# Mutations in a minibinder designed against orotate phosphoribosyltransferase

The target was orotate phosphoribosyltransferase from the Bacteroidota/Chlorobiota group, possibly a single domain of it.

Target sequence: MKIEGKSAIIDKSAEDVYQFLSNFNHYEQLMPEQITNWNSDEKSCSFTIQGMASIQLAFGNNEPYKKVELLPVGKAPFSFSLHANLTEMGTSTKVTVYLDADLNPMLAMMAKRPMENLVNVMAENLKKALD

Starting binder sequence: DDDDEDAMYIAGVVAELASDIQEELGDDVDDLEEFFERWRRRNPRRYRRIPRRARRRIRRLLRRYRRRQ

Predicted complex (target, then binder):
Amino acid sequence: MKIEGKSAIIDKSAEDVYQFLSNFNHYEQLMPEQITNWNSDEKSCSFTIQGMASIQLAFGNNEPYKKVELLPVGKAPFSFSLHANLTEMGTSTKVTVYLDADLNPMLAMMAKRPMENLVNVMAENLKKALD
Amino acid sequence: DDDDEDAMYIAGVVAELASDIQEELGDDVDDLEEFFERWRRRNPRRYRRIPRRARRRIRRLLRRYRRRQ
Repeated sequence: MKIEGKSAIIDKSAEDVYQFLSNFNHYEQLMPEQITNWNSDEKSCSFTIQGMASIQLAFGNNEPYKKVELLPVGKAPFSFSLHANLTEMGTSTKVTVYLDADLNPMLAMMAKRPMENLVNVMAENLKKALD
Repeated sequence: DDDDEDAMYIAGVVAELASDIQEELGDDVDDLEEFFERWRRRNPRRYRRIPRRARRRIRRLLRRYRRRQ
């Protein structure tokens, strides 16, 4: 299952956006407001979804100035990855956030709208944070 | 937005059910409503924290999948 969010245009270079996204301490402000129990350092974070499931993330295979990949670490409720793709457009950067998830097909249908919300909110909040 | 808040409660329930299904014998599930009712009985405090609007949306989604089976 792959969910791609709406692109955001950020008035920063791809290098600046990438550096911002390379530190998990910057991610709390990017998440939907309903994330609870946030904890982070530069290389990882943990949080809880509405007081239910807990998630820990770390970086996967990042591509400098082009892509950031977030992977679950430790115990996770299902296999997934979050990605931010960066495309430099003159003096601005287009950012698209997407999610890949391996879910039971019935759960995937229930999860579609929540996952669309997540990837859209992250892109919107990234724009707000850097503009 | 109300949709954003409801979505995150649905996401939490999805994650809880996915974890329960994975622990039980992998991903092969025929009755998602059964797993939800089991989760609700084992987690009454978490269930009660879900707003009534979000509970109604979750139940509508579960009924939709039951009709498809």

Every structure and every statement about binding below came from computation, and none from measurement.

## Asp4 to Glu and Ile10 to Met

The first candidate, changing Asp4 to Glu and Ile10 to Met in the binder's first helix, was a predicted regression from the starting design. Asp4 had only grazed the target's Asn117, while Ile10 had rested against its Pro114. Glutamate lengthens an acidic side chain, and methionine replaces a branched one with a flexible one. The candidate could not be placed reliably on the target, so neither mutation could be singled out.

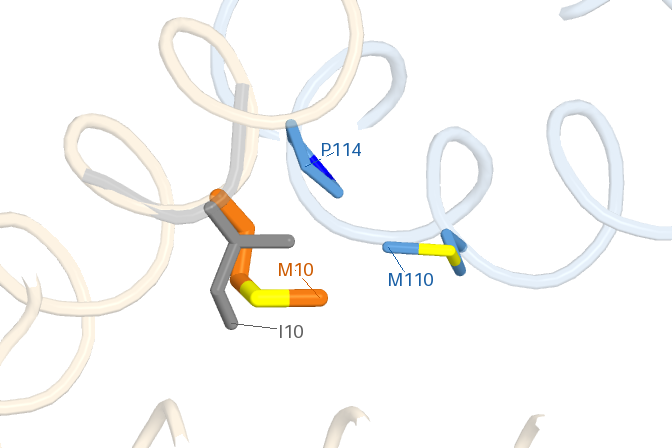
Ile10 to Met near target Met110 and Pro114, with the old side chain in gray, the new one in orange and target residues in blue. Here and below, any dashes link polar atoms that lie close in one sampled model; the text goes by what most predictions agree on, which may be fewer bonds.

## Met8 to Gln and Leu61 to Phe

Changing Met8 to Gln and Leu61 to Phe was computed to be negative for binding. Met8 had lain against the target's Pro32, Gln34 and Gln50, and Leu61, in the fourth helix, against its Met110. The new binding arrangement was uncertain. Either a polar amide at position 8 or a rigid ring at position 61 may have disturbed a nonpolar contact.

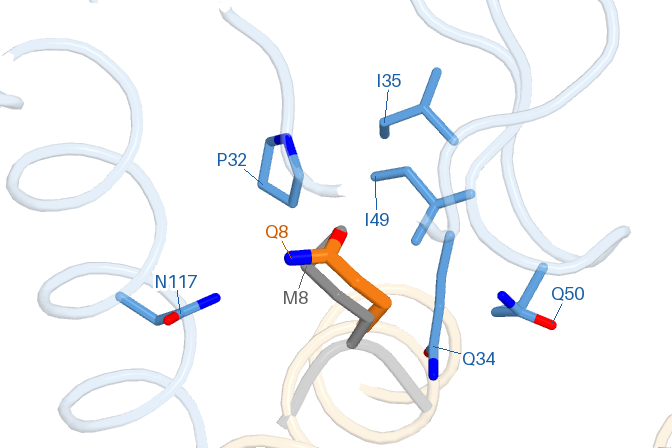
Met8 to Gln among target Pro32, Gln34, Ile35, Ile49 and Gln50.

## Asp4 to His, Leu62 to Gln and Tyr65 to Phe

According to the prediction, the candidate changing Asp4 to His, Leu62 to Gln and Tyr65 to Phe bound worse than the starting design. Leu62 and Tyr65 had met the target's Met110 and Met109, respectively, and Asp4 had contributed little contact. Glutamine is a plausible mismatch for a methionine surface, but the model offered no dependable complex in which to examine any of these mutations.

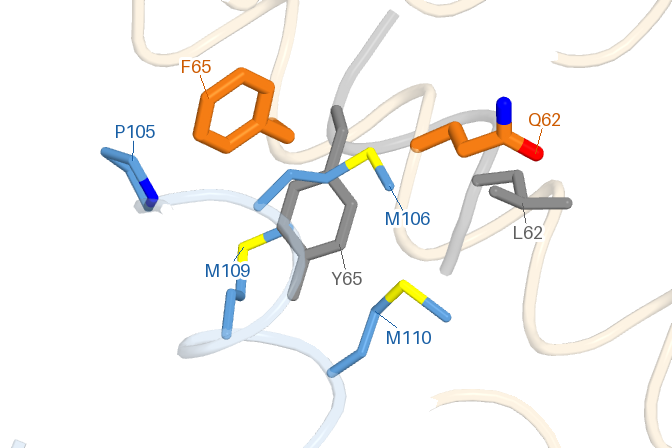
Tyr65 to Phe and Leu62 to Gln beside target Pro105, Met106, Met109 and Met110.

## Asp4 to Met

With Asp4 to Met alone, predicted affinity for the target increased. Where aspartate had brushed the target's Asn117, methionine settled against both Asn117 and Val121. A long, uncharged side chain probably suited this partly nonpolar stretch of target helix better than a short carboxylate, which is costly to strip of water. The candidate became the best design so far.

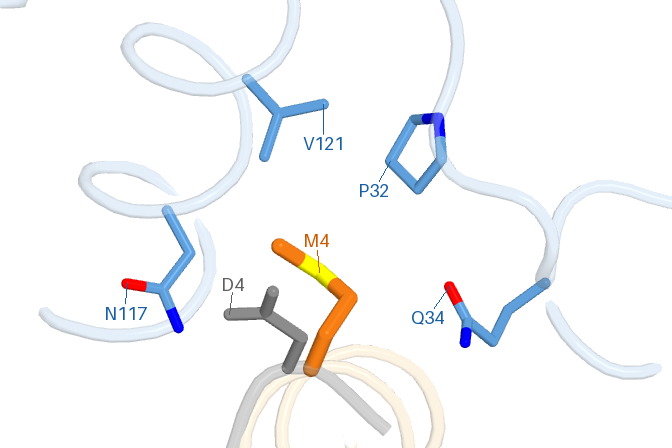
Asp4 to Met near target Pro32, Gln34, Asn117 and Val121.

## Ala7 to Leu, Ala15 to Phe and Leu32 to Tyr

The model indicated that Ala7 to Leu, Ala15 to Phe and Leu32 to Tyr together strengthened the interface. Ala7 had reached only the target's Pro114, whereas leucine also covered Arg113 and Asn117. Ala15 had touched the target's Pro77, whereas phenylalanine entered a hydrophobic pocket formed by Ile49, Ala53, Ile55, Pro77, Phe78 and Phe80. In the second helix, Tyr32 kept the leucine's contact with target Met106 and traded Leu107 for Asn104, to which it hydrogen-bonded.

Filling the pocket was the most conspicuous change, although the gain could be assigned only to the group. All three mutations were carried forward.

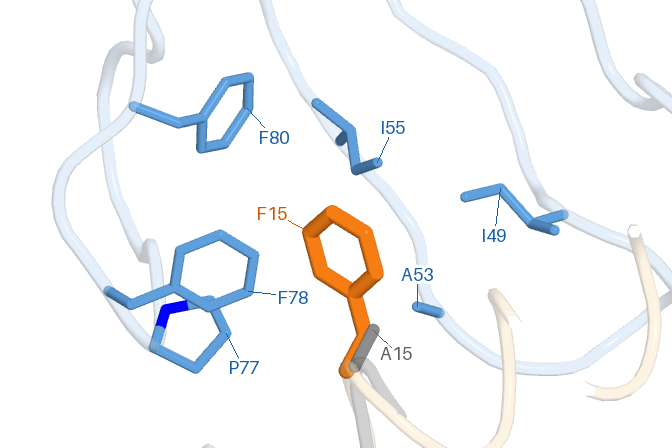
Ala15 to Phe among target Ile49, Ala53, Ile55, Pro77, Phe78 and Phe80.

## Glu23 to Phe and Arg64 to Tyr

The candidate changing Glu23 to Phe and Arg64 to Tyr was expected to bind about as tightly as the best design so far. Phe23 gave up the glutamate's marginal contact with target Lys75, while Tyr64 reached target Met109, which the arginine had not consistently done. These changes were either minor or offsetting, and neither was kept.

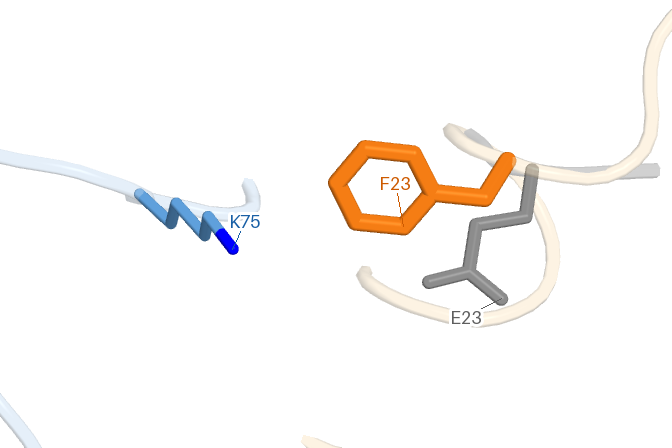
Glu23 to Phe near target Lys75.

## Trp39 to Phe

Trp39 to Phe was a predicted regression from the best design so far. From the second helix, tryptophan had reached Met52 on a target strand, and the smaller ring no longer held that contact. The first helix also rearranged its contacts, with Met4 leaving target Pro32 and Val121, and Phe15 gaining Met115. The larger indole may therefore have both covered Met52 and helped seat the binder. Trp39 was retained.

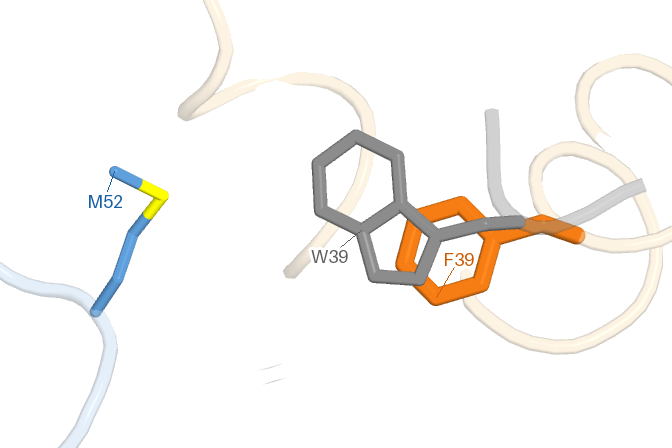
Trp39 to Phe near target Met52.

## Leu7 to Val

Leu7 to Val was computed to be negative for binding. Valine still met the target's Arg113 and Pro114 but fell short of Asn117, and the binder's Met4 lost target Pro32 and Val121. New contacts from Met8 and Ala11 to target Pro114 evidently did not compensate. Leucine, which has longer reach and favors helices more than valine does, stayed in place.

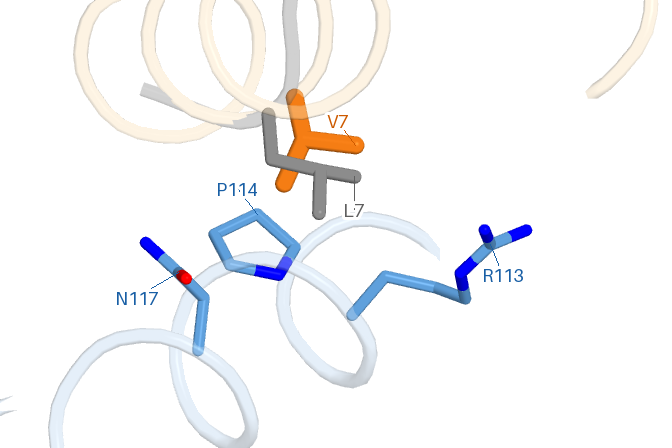
Leu7 to Val beside target Arg113, Pro114 and Asn117.

## Glu5 to Phe, Tyr32 to Asn and Arg46 to Trp

According to the prediction, changing Glu5 to Phe, Tyr32 to Asn and Arg46 to Trp made binding far worse. Glu5 had formed a backbone hydrogen bond with target Gln50, Tyr32 had engaged target Asn104 and Met106, and Arg46, in the third helix, had leaned on target Met52. Asparagine lacks tyrosine's reach and broad face, while the other mutations added bulky rings. With no trustworthy structure for the complex, the cause remained unresolved, and the candidate was dropped.

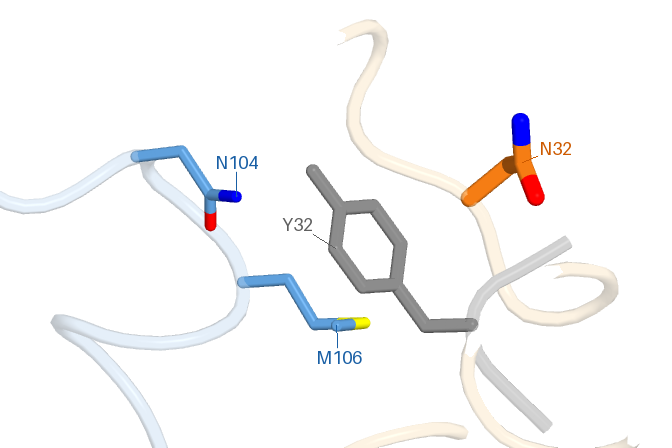
Tyr32 to Asn near target Asn104 and Met106.

## Leu62 to Ile

Predicted affinity increased with Leu62 to Ile. Both isomers lay against the target's Met106. Elsewhere, the binder's Arg64 gained target Met109, while Met4 lost Val121 and Tyr32 lost its packing with Asn104. Branching closer to the backbone may have adjusted the fit of the fourth helix, but the contacts gave no clear explanation. Ile62 was carried forward.

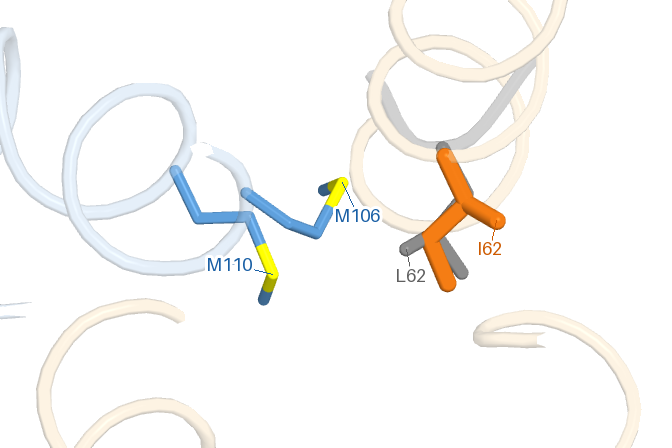
Leu62 to Ile beside target Met106 and Met110.

## Ile10 to Thr and Ile62 to Lys

In the model, Ile10 to Thr with Ile62 to Lys weakened the interface. Threonine preserved the contacts with target Met110 and Pro114, though with a smaller, more polar side chain, and lysine lost hold of Met106. The binder's Gln22 also lost its hydrogen bond to the backbone of target Ala76. Both mutations brought polarity to a hydrophobic surface, so either could have been responsible, and neither was kept.

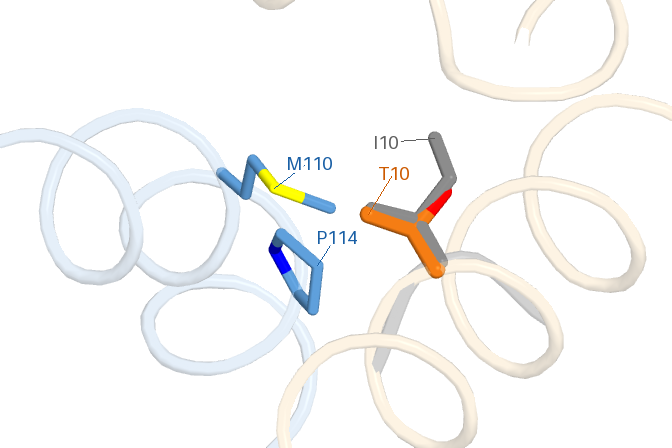
Ile10 to Thr beside target Met110 and Pro114.

## Asp3 to Glu and Ala11 to Leu

The candidate changing Asp3 to Glu and Ala11 to Leu was expected to bind more tightly than the best design so far. Aspartate had found no lasting partner, but the longer glutamate formed a salt bridge with target Arg113. Leucine made full contact with target Ile49, Pro114 and Met115, which alanine had only skimmed, and the binder's Met8 gained target Ile35. Charge pairing and added nonpolar contact were both plausible contributors, and both mutations were adopted.

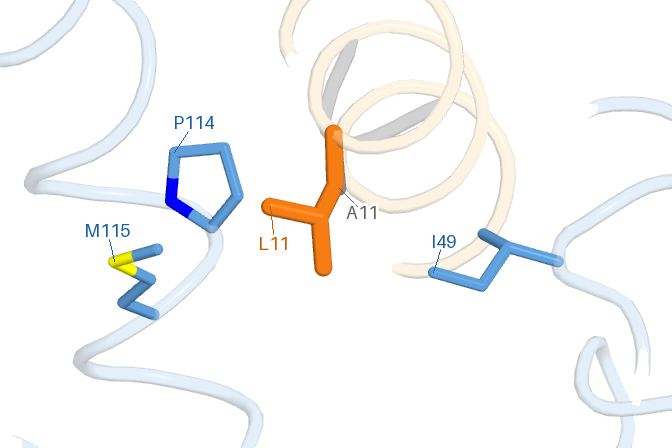
Ala11 to Leu among target Ile49, Pro114 and Met115.

## Ile10 to Leu and Phe15 to Tyr

Ile10 to Leu with Phe15 to Tyr was a large predicted regression. Leu10 maintained the contacts with target Met110 and Pro114. Tyr15 remained against target Ala53, Ile55, Pro77 and Phe78 but lost Ile49 and Phe80. A hydroxyl is costly to bury without a hydrogen-bonding partner and may have kept the ring from seating fully, although an effect of Leu10 could not be excluded. Both mutations were discarded.

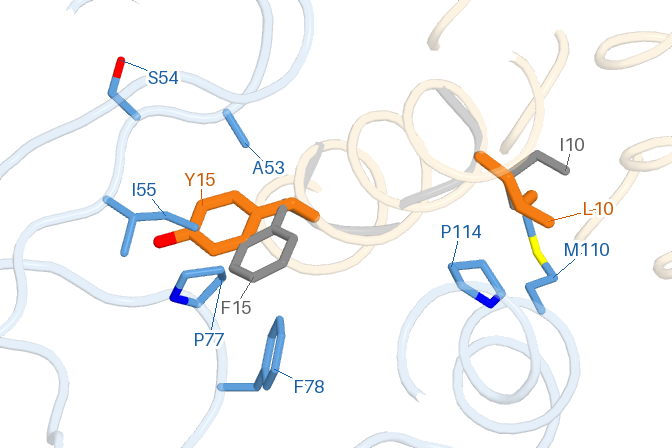
Phe15 to Tyr and Ile10 to Leu, with target Ala53, Ile55, Pro77, Phe78, Met110 and Pro114.

## Phe35 to Leu and Arg55 to Lys

Phe35 to Leu with Arg55 to Lys was computed to be positive for binding. These positions, in the second and fourth helices, had no persistent contact with the target before or after mutation. The contacts thus left the gain unexplained, though an indirect effect on the binder's own fold was possible. The candidate became the best design so far.

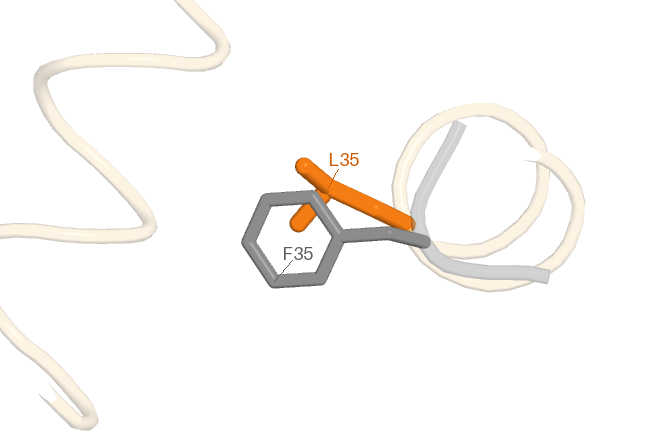
Phe35 to Leu, with no target residue near enough to be drawn.

## Glu5 to Leu

According to the prediction, the Glu5 to Leu candidate bound much like the best design so far. Glutamate had made a hydrogen bond to target Gln34 and a backbone hydrogen bond with Gln50, whereas leucine only brushed those residues. Elsewhere, the binder's Glu23 gained a salt bridge with target Lys75. The lost bonds may have been worth little, as is common where water competes for them. Glu5 was retained.

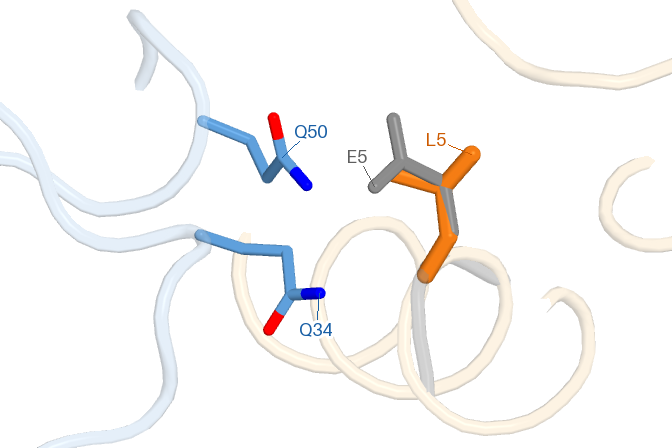
Glu5 to Leu near target Gln34 and Gln50.

## Tyr9 to Leu, Val14 to Leu and Arg49 to Lys

Predicted affinity decreased sharply on changing Tyr9 to Leu, Val14 to Leu and Arg49 to Lys. Leu9 kept target Gln50 but lost Met52. Leu14 kept target Ala111 but exchanged Leu103 and Met110 for Phe78 and Leu107. The binder's Lys49 lacked the arginine's hydrogen bond to the backbone of target Gln50.

The binder's Ile10, Leu17 and Leu61 also lost contacts along the target helix, suggesting that the larger residue at position 14 had shifted the fit. The three effects could not be separated, and the candidate was dropped.

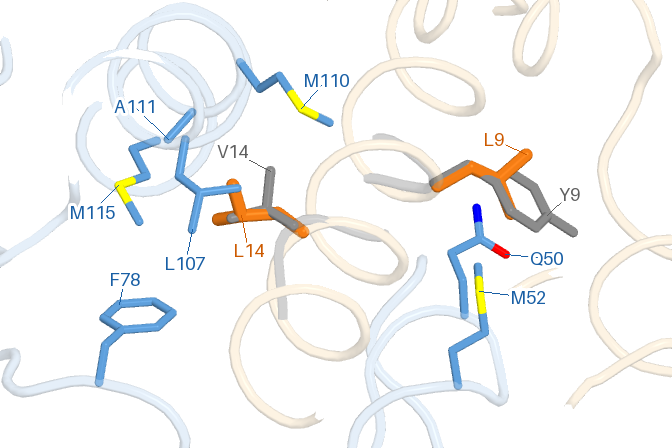
Val14 to Leu and Tyr9 to Leu, with target Gln50, Met52, Phe78, Leu107, Met110 and Ala111.

## Glu5 to Arg and Leu61 to Met

The model indicated that Glu5 to Arg with Leu61 to Met left the interface about as strong as before. Arg5 lost the hydrogen bond to target Gln34 but preserved the backbone bond with Gln50, and Met61 covered target Met109 and Met110 as leucine had. Position 5 apparently tolerated charge reversal, and position 61 another flexible hydrophobic residue. Neither mutation was adopted.

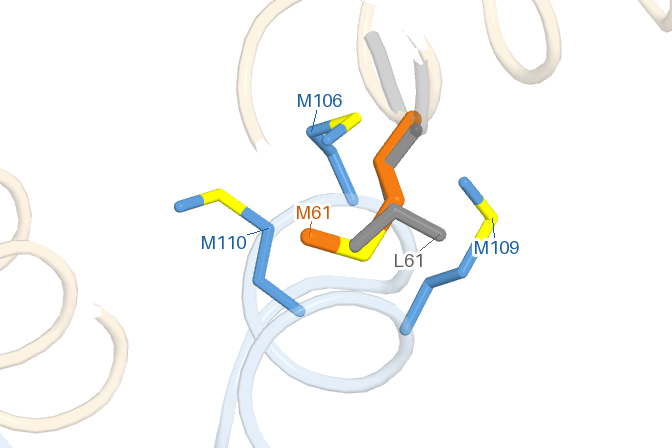
Leu61 to Met beside target Met106, Met109 and Met110.

## Arg68 to Tyr

The Arg68 to Tyr candidate was expected to bind about as tightly as the best design so far. Arginine, near the binder's C-terminus, had made only glancing contact with target Met109, and tyrosine did not sustain even that. The position seemed peripheral to the interface, and Arg68 stayed.

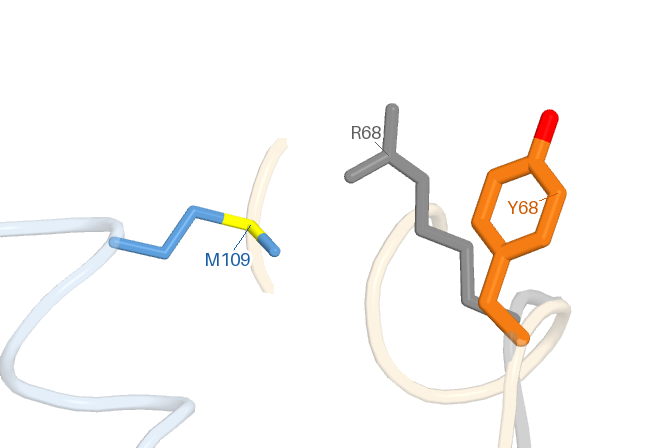
Arg68 to Tyr near target Met109.

## Glu5 to Asp and Leu11 to Ala

Glu5 to Asp with Leu11 to Ala gave essentially no predicted change from the best design so far. Asp5 kept the backbone bond with target Gln50 and exchanged the bond to Gln34 for a further one to Gln50. Ala11 withdrew to light contact with target Ile49, Pro114 and Met115. Unless Asp5 offset a loss, Leu11 mattered less than its contacts implied, which cautioned against crediting it with the earlier gain made alongside Glu3. The candidate was not adopted.

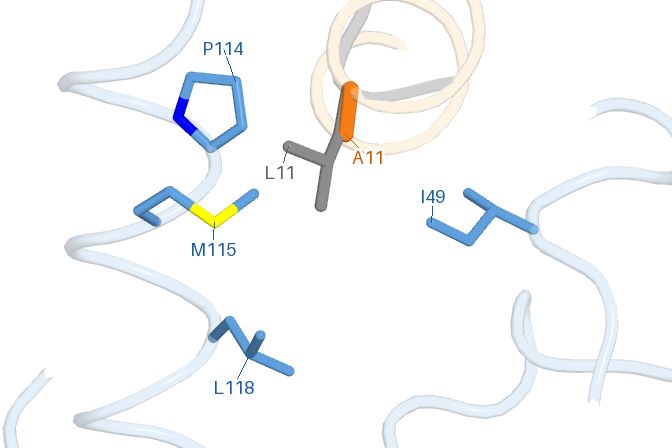
Leu11 to Ala among target Ile49, Pro114, Met115 and Leu118.

## The resulting design

The best design overall was the candidate that introduced Leu35 and Lys55, and it also carried Glu3, Met4, Leu7, Leu11, Phe15, Tyr32 and Ile62. It was predicted to bind far better than the starting design, with a confidently modelled interface.

Final binder sequence: DDEMEDLMYILGVVFELASDIQEELGDDVDDYEELFERWRRRNPRRYRRIPRRAKRRIRRLIRRYRRRQ

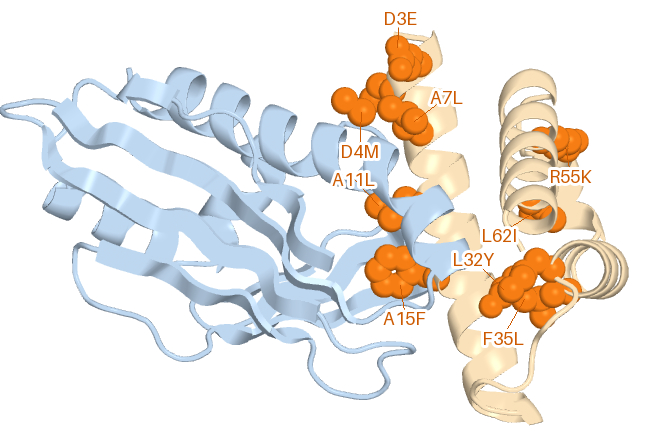
The final complex, with the target in pale blue, the binder in pale orange and the side chains that differ from the start as orange spheres.

## What the predictions favored

The predictions favored a largely hydrophobic face on the binder's first helix. Single mutations supported methionine over aspartate at position 4, against target Asn117 and Val121, and leucine over valine at position 7, along target Arg113, Pro114 and Asn117. Phe15 filled the pocket lined by target Ile49, Ile55, Phe78 and Phe80, flanked on the helix by Met8, Tyr9, Ile10 and Val14. Every candidate altering one of these five binder residues after it was in place was predicted to bind worse, though always with other mutations present.

The other helices extended this surface. Single mutations favored the large ring of Trp39 against target Met52 and isoleucine over leucine at position 62 against Met106. Tyr32 offered a ring and a hydrogen bond beside target Asn104, and leucine or methionine at position 61 covered Met109 and Met110. At the edge, Glu3 paired with target Arg113, while binder positions 5 and 68 appeared permissive, as did position 11, with less certainty.

The clearest changes to avoid were shrinking Leu7 or Trp39. On the weaker evidence of combined mutations, the predictions also disfavored a hydroxyl on the ring at position 15, extra bulk at position 14, shorter replacements for Tyr9, Tyr32 or Arg49, and polar side chains at positions 8, 10 and 62.